# A nanobody against the UPF0235 protein LCC11_36_59

The target was the UPF0235 protein LCC11_36_59, from Verrucomicrobiota.

Target sequence: MAELNVRVIPNASRDEIVGWHAGALKIKTAVAPESGKANKAICALLAKHLGLPKRAVSVLRGQTNSQKCLLVEGLSEAELRERLGG

Starting nanobody, numbered sequentially along the chain: QVQLAESGGGLVQAGGSLRLSCAASGRTSSLSYMGWFRQAPGKERDFVAGILLRVGATYYADSVKGRFTITRDNYKNTLYLQMDSLKPEDTAVYYCKGSSIDSDTLKKTDVWGQGTLVTVSS

In silico complex, binder last:
Amino acid sequence: MAELNVRVIPNASRDEIVGWHAGALKIKTAVAPESGKANKAICALLAKHLGLPKRAVSVLRGQTNSQKCLLVEGLSEAELRERLGG
Amino acid sequence: QVQLAESGGGLVQAGGSLRLSCAASGRTSSLSYMGWFRQAPGKERDFVAGILLRVGATYYADSVKGRFTITRDNYKNTLYLQMDSLKPEDTAVYYCKGSSIDSDTLKKTDVWGQGTLVTVSS
């Protein structure tokens, strides 16, 4: 189980994992930030990218903030870095 | 059950190239991640390169970035590591790793090959 800091960039043309900046993973989303669906979309995108079931990724903190902390189940912190480049 | 078998190791001069292969057999469709690790004598096993099998994204340790390339042949269930511009510090036993995650329990299962020795002489 590992924690992952992300920075959400709204109003993108598509959902995309951009890369690392200042210790947070930048993620673009086309989904509106206030819809509640944005958190689901971001977690689903990351789970797919990591090869995890959807339920393995959830929002731990910052549910309504562009800077969020996600919880990733099934991977250690070292394994998360191996799979994300950070 | 998944089995991994590495090949392609050997002795090479500094500046040379090698290509390692990792043949996967068994329940290979359960794998979500494959990677290469290496262990020099007296040192810990270190990450070299990895690939996320669902999306094809690749990641590299800083020490090999730009020199090593990880690729995969889905039809042969084979993972490759192309190693160019080899240095004496790349000398190690290279291991292939495969990982899967149980969707119900979230339990990760790792499988390792037996390793293949790469020796880079100066």

All structures and binding effects here came from computation, not from experiment.

## The CDR loops at target H49, R55 and R83

The first candidate carried Y33S, V55P, S103P and L106D, and it ranked far lower than the starting baseline. The binder's L106, in CDR3, had rested against target P53, R55, A56 and E73. Aspartate traded that broad contact for a salt bridge to R55, while S33 left target R83 for E73. Neither proline held a steady contact, and the nanobody settled in a different orientation.

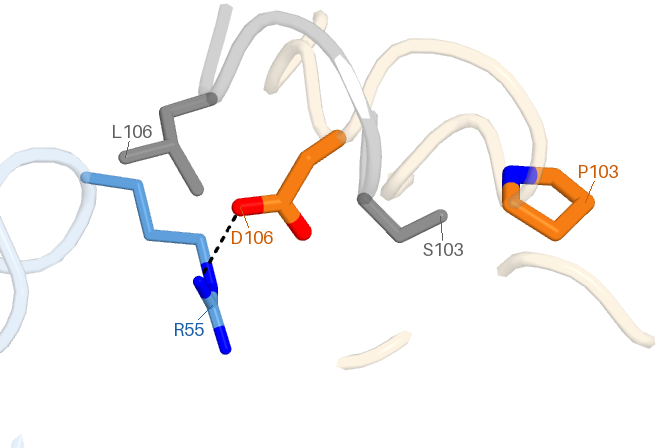
L106D and S103P near target R55, with the old binder laid onto the new pose (old side chains gray, new ones orange, target residues blue). Here and below, any dashes link polar atoms that lie close in one sampled model; the discussion ignores those that don't recur across predictions.

With R54K, Y59S, S103G and L106N, predicted binding was greatly reduced. In CDR2, Y59 had hydrogen-bonded to target H49 and lain across R83, L84 and G85, whereas serine only bonded to the backbone of E82. The binder's N106 bonded to target E73 but gave up leucine's packing. G103 kept a backbone bond to target R55, and K54 made no lasting contact. The new polar bonds apparently did not repay the lost surface.

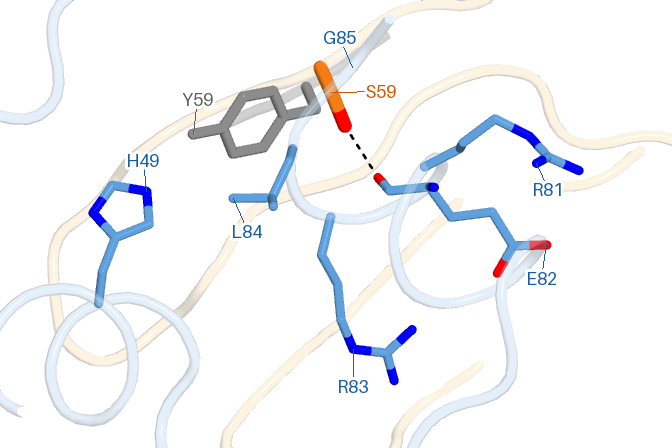
Y59S beside target H49 and R81 through G85.

Pairing Y33S with L52K was computed to be very unfavorable, and the complex could not be placed reliably. In CDR1, Y33 had leaned on target R83, and in CDR2, L52 had sat against target H49, L50 and R83. Removing a ring and bringing a positive charge toward that arginine could both have hurt.

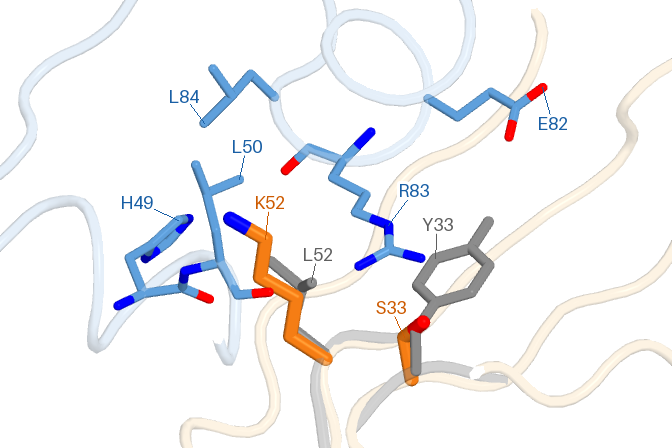
L52K and Y33S, laid onto the earlier pose, near target H49, L50 and R83.

L52I with Y59W was expected to give a much weaker binder, again with an uncertain binding mode. Both substitutions look conservative, but isoleucine branches closer to the backbone than leucine, and tryptophan is bulkier than tyrosine and lacks its hydroxyl. Either might have fitted poorly around target H49 and R83.

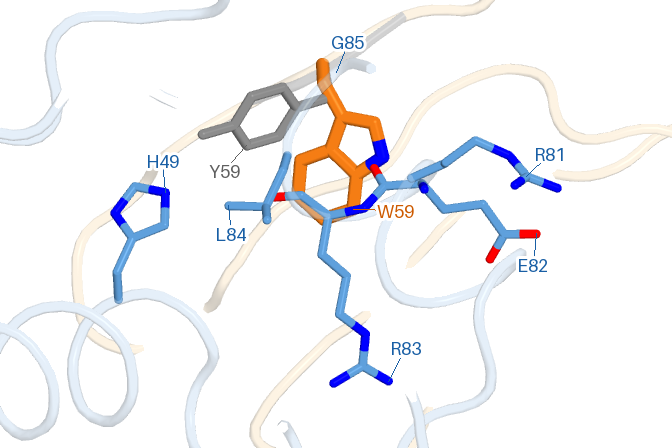
Y59W, laid onto the earlier pose, beside target H49 and R81 through G85.

Combining Y59W with L106N also ranked far lower and yielded no dependable pose. This disturbed two patches together, the tyrosine's at target H49 and R83 through G85, and the leucine's around target P53. Neither substitution was tested alone, so the blame could not be divided.

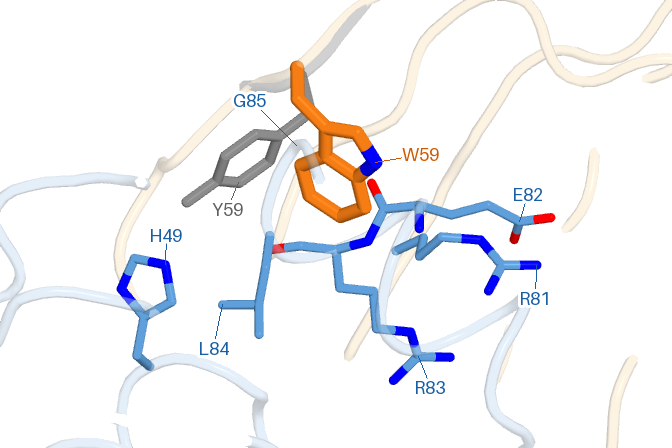
Y59W from this candidate, overlaid on the earlier pose by target H49, R83 and L84.

For Y33R, S99Y, D104S and L106Y, predicted binding fell sharply, with no trustworthy placement. The binder's Y33 and, marginally, S99 had touched target R83, so a positive charge and a large ring could have repelled or crowded it. The other two substitutions altered the stretch of CDR3 that held target R55.

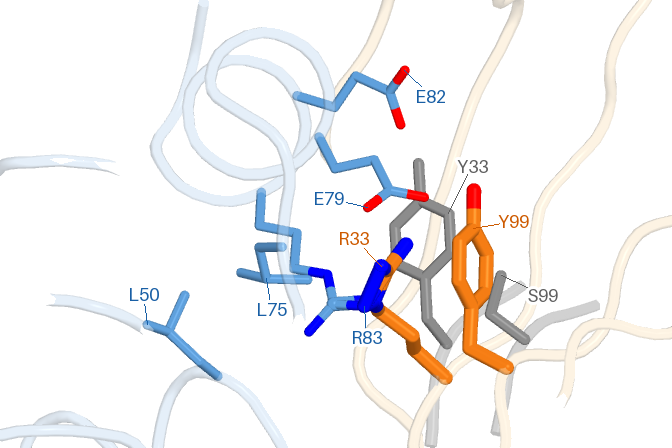
Y33R and S99Y near target E79, E82 and R83.

## Target G51 and the helix from E79 to L84

S32N with K97N was computed to be favorable, and this candidate became the baseline. In CDR1, S32 had simply touched target G51. Asparagine kept that contact and added a hydrogen bond to the glycine's backbone, which has no side chain to shield it. In CDR3, N97 gave up lysine's salt bridge to target E79, while S99 gained a bond to target R83 and S103 slipped off target P53. The new bonds plausibly outweighed the losses.

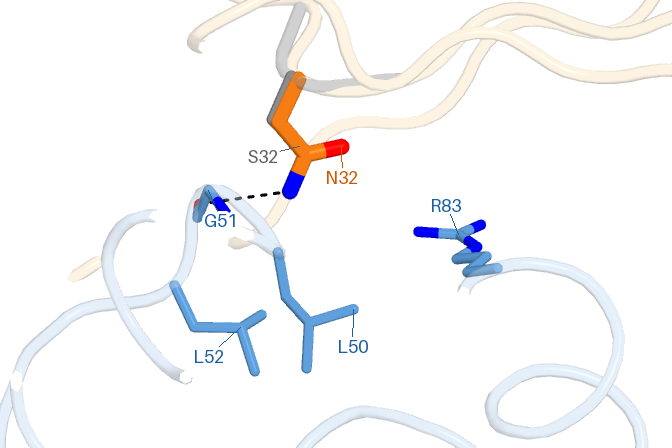
S32N beside target L50, G51 and L52.

Next came Y33F and Y59A, which ranked higher and were carried forward. The binder's F33 still lay against target R83, so the ring could serve without its hydroxyl. A59 lost the bond to target H49 and only grazed E82, R83 and G85. The contacts did not explain the gain, but tyrosine was evidently dispensable at 59.

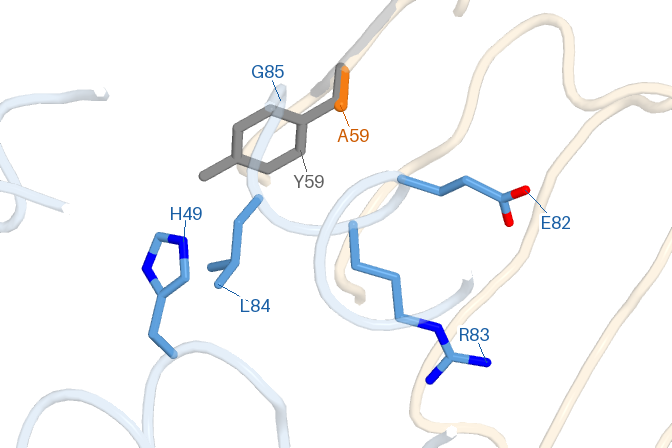
Y59A beside target H49 and E82 through G85.

With A59R and N97K, predicted binding was essentially unchanged, so the baseline stayed. The binder's R59 reached the backbone of target R81 and E82 and covered R83 through G85. Arginine suits the end of a helix, where carbonyls are left unpaired. However, the binder's K97 sat near the positive charge of target R83, which may have cancelled the benefit.

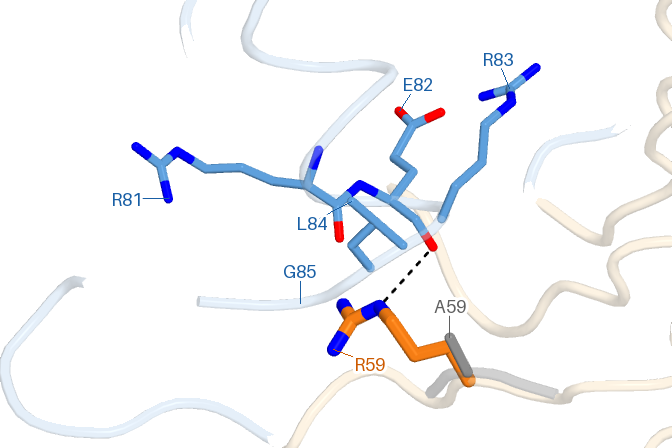
A59R against target R81 through G85.

F33W with K108D was expected to make a far weaker binder. In CDR3, K108 had formed a salt bridge with target E79, which an aspartate would tend to repel. The nanobody moved to another site, with W33 at target L60 and Q63, and D108 at target S35 and G36.

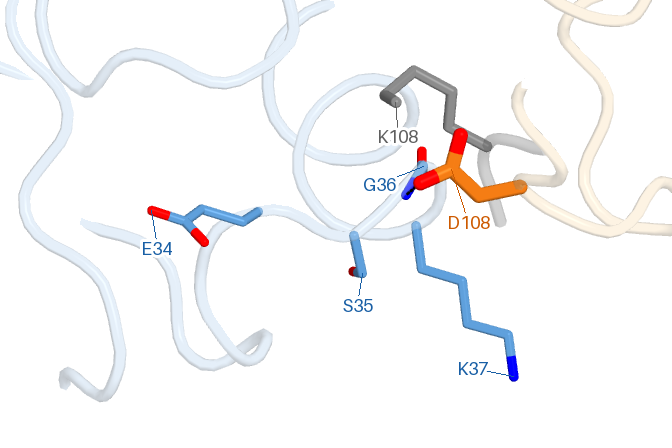
K108D near target E34 through K37, with the old binder laid onto the new pose.

The candidate with L52I, A57S, A59Y and S103Y ranked far lower, and its position on the target was unresolved. Three substitutions reshaped CDR2 where it had met target H49, L50 and R83, and the fourth put a ring where CDR3 had bonded to target R55. Isoleucine at 52 was a suspect once more, though an unproven one.

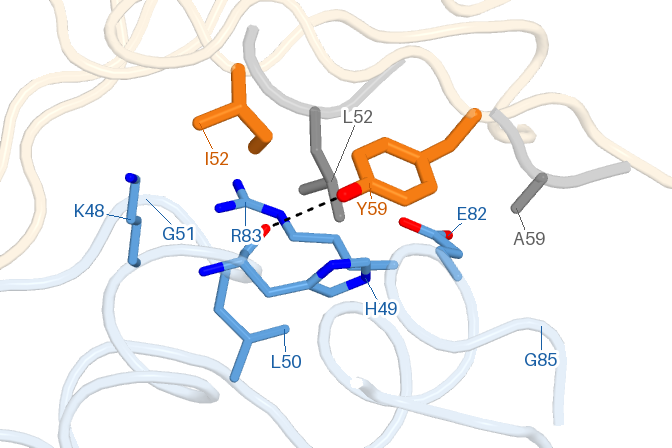
L52I and A59Y near target K48 through G51, E82, R83 and G85.

F33T and D104R together were computed to be strongly unfavorable. Threonine removed the ring that had rested on target R83, and arginine brought a like charge to where D104 had made a backbone bond with target R55. The pose changed, leaving T33 at target M1 and R104 without a stable partner.

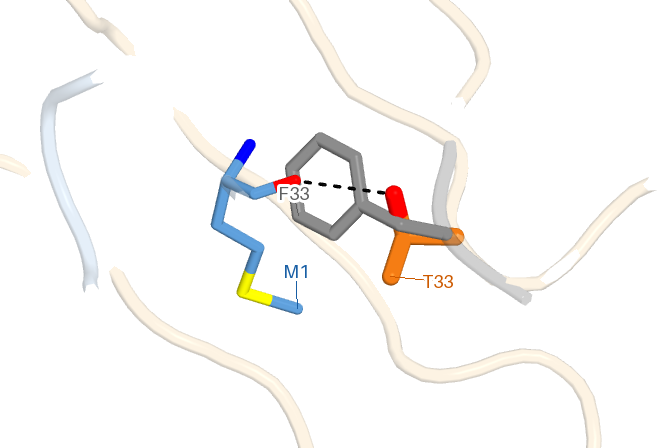
F33T at target M1, with the old binder laid onto the new pose.

With F33Y, A59R, N97K and K108N, predicted binding was improved, giving a new baseline. The binder's Y33 bonded to target E82 while lying against R83, and R59 again reached the backbone of target R81 and E82. Its K97 now formed a salt bridge with target E82, though it remained near R83. N108 swapped the salt bridge to target E79 for a hydrogen bond and also touched L75. Since A59R and N97K had been neutral as a pair, the gain seemed to need F33Y, K108N or both.

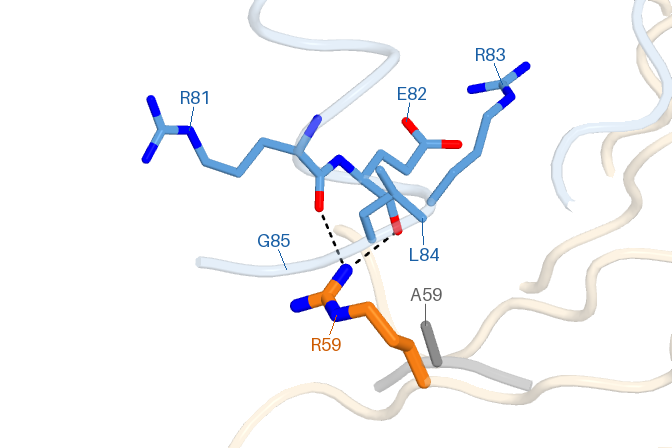
A59R from this candidate beside target R81 through G85.

## The contacts at target E79, R83 and R55

Y33P with N108D ranked far lower, and no reliable complex emerged. Proline removed the ring and hydroxyl that had engaged target E82 and R83. Aspartate, although shaped like asparagine, would offer target E79 a negative charge in place of a hydrogen-bond donor.

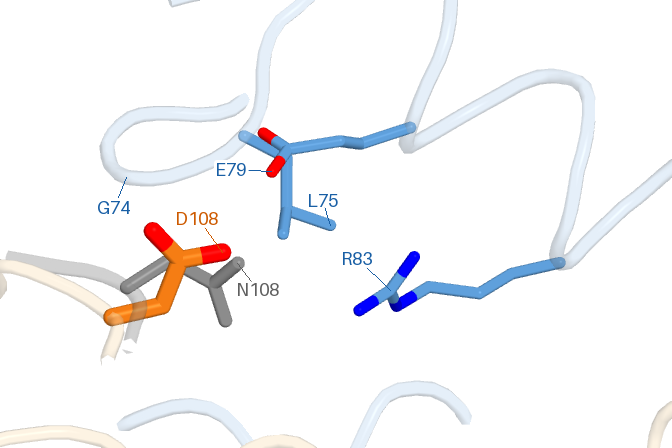
N108D, laid onto the earlier pose, near target G74, L75, E79 and R83.

The set R59Y, S103Y, T105S and N108A greatly reduced predicted binding. The binder's Y59 recovered its contacts with target H49 and R83 but lost arginine's backbone bonds. Y103 added contact with target P53, and S105 gave up a faint touch on target R55. A108 let go of target L75 and E79, and S99 lost its bond to target R83, though N32 gained one. The losses at 59 and 108 were plausible causes.

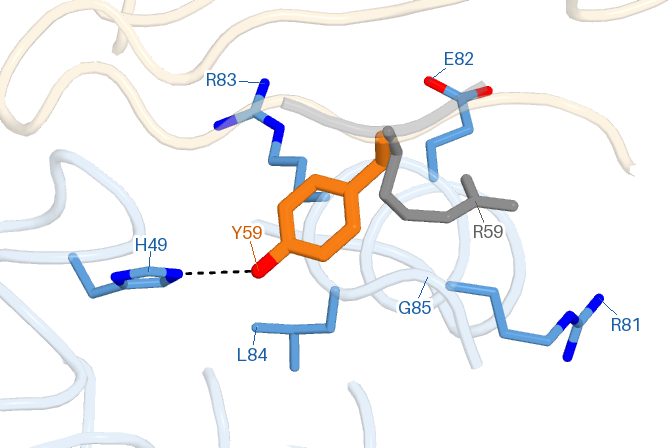
R59Y beside target H49 and R81 through G85.

R59H, S103Q, D104W and L106F gave what was expected to be a weaker binder, by a more moderate margin. The binder's H59 bonded to the backbone of target R83 instead of R81 and E82. Q103 and F106 kept their predecessors' partners, with Q103 also reaching target P53, but W104 lost the backbone bond to target R55. Preserving the hydrophobic contact at 106 may have limited the damage.

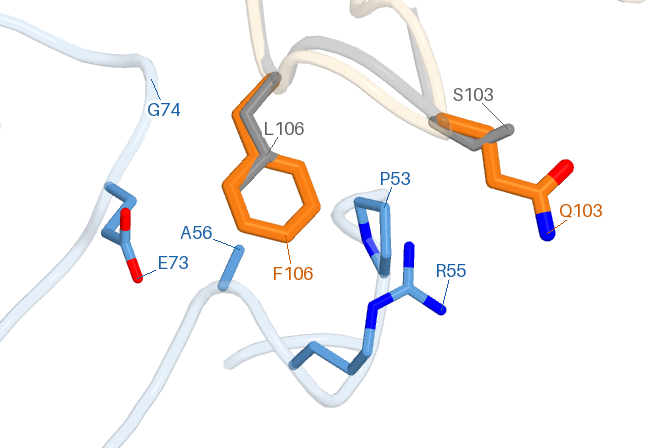
L106F and S103Q near target P53, R55, A56, E73 and G74.

## The whole interface

The best design overall came from the candidate with F33Y, A59R, N97K and K108N. With Y33 and K97 restored, it differed from the start only by S32N, Y59R and K108N. It ranked far higher than the starting nanobody, and its interface was predicted with confidence.

Final sequence: QVQLAESGGGLVQAGGSLRLSCAASGRTSSLNYMGWFRQAPGKERDFVAGILLRVGATRYADSVKGRFTITRDNYKNTLYLQMDSLKPEDTAVYYCKGSSIDSDTLKNTDVWGQGTLVTVSS

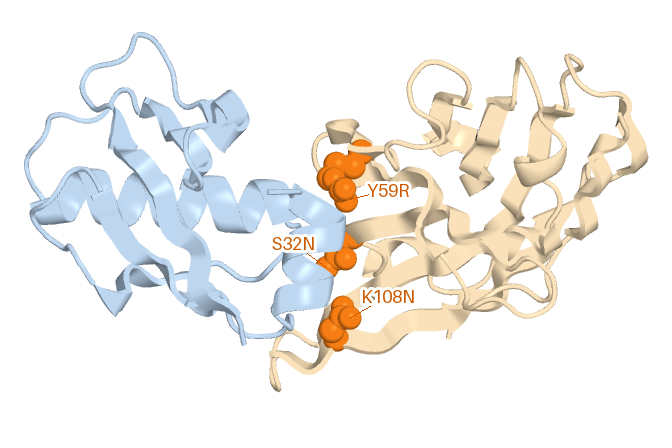
The final complex, with the target pale blue, the binder pale orange and side chains that differ from the start as orange spheres.

The predictions favored a hydrophobic center, with the binder's Y33 and L52 against target R83 and its framework F37 and F47 against target E82. Tyrosine or phenylalanine served at 33, and leucine was best kept at 52. A second patch needed the binder's L106 against target P53, R55, A56 and E73, with S103 and D104 making backbone bonds to R55.

Around these patches, the predictions favored hydrogen-bond donors: the binder's N32 for the backbone of target G51, R59 for that of target R81 and E82, and N108 for target E79. Position 59 also accepted alanine, and 97 took lysine or asparagine.

The predictions argued against small, charged or oversized residues at 33, polar ones at 106, tryptophan at 59 and aspartate at 108. Because substitutions always came in groups, these are patterns across candidates, not isolated effects.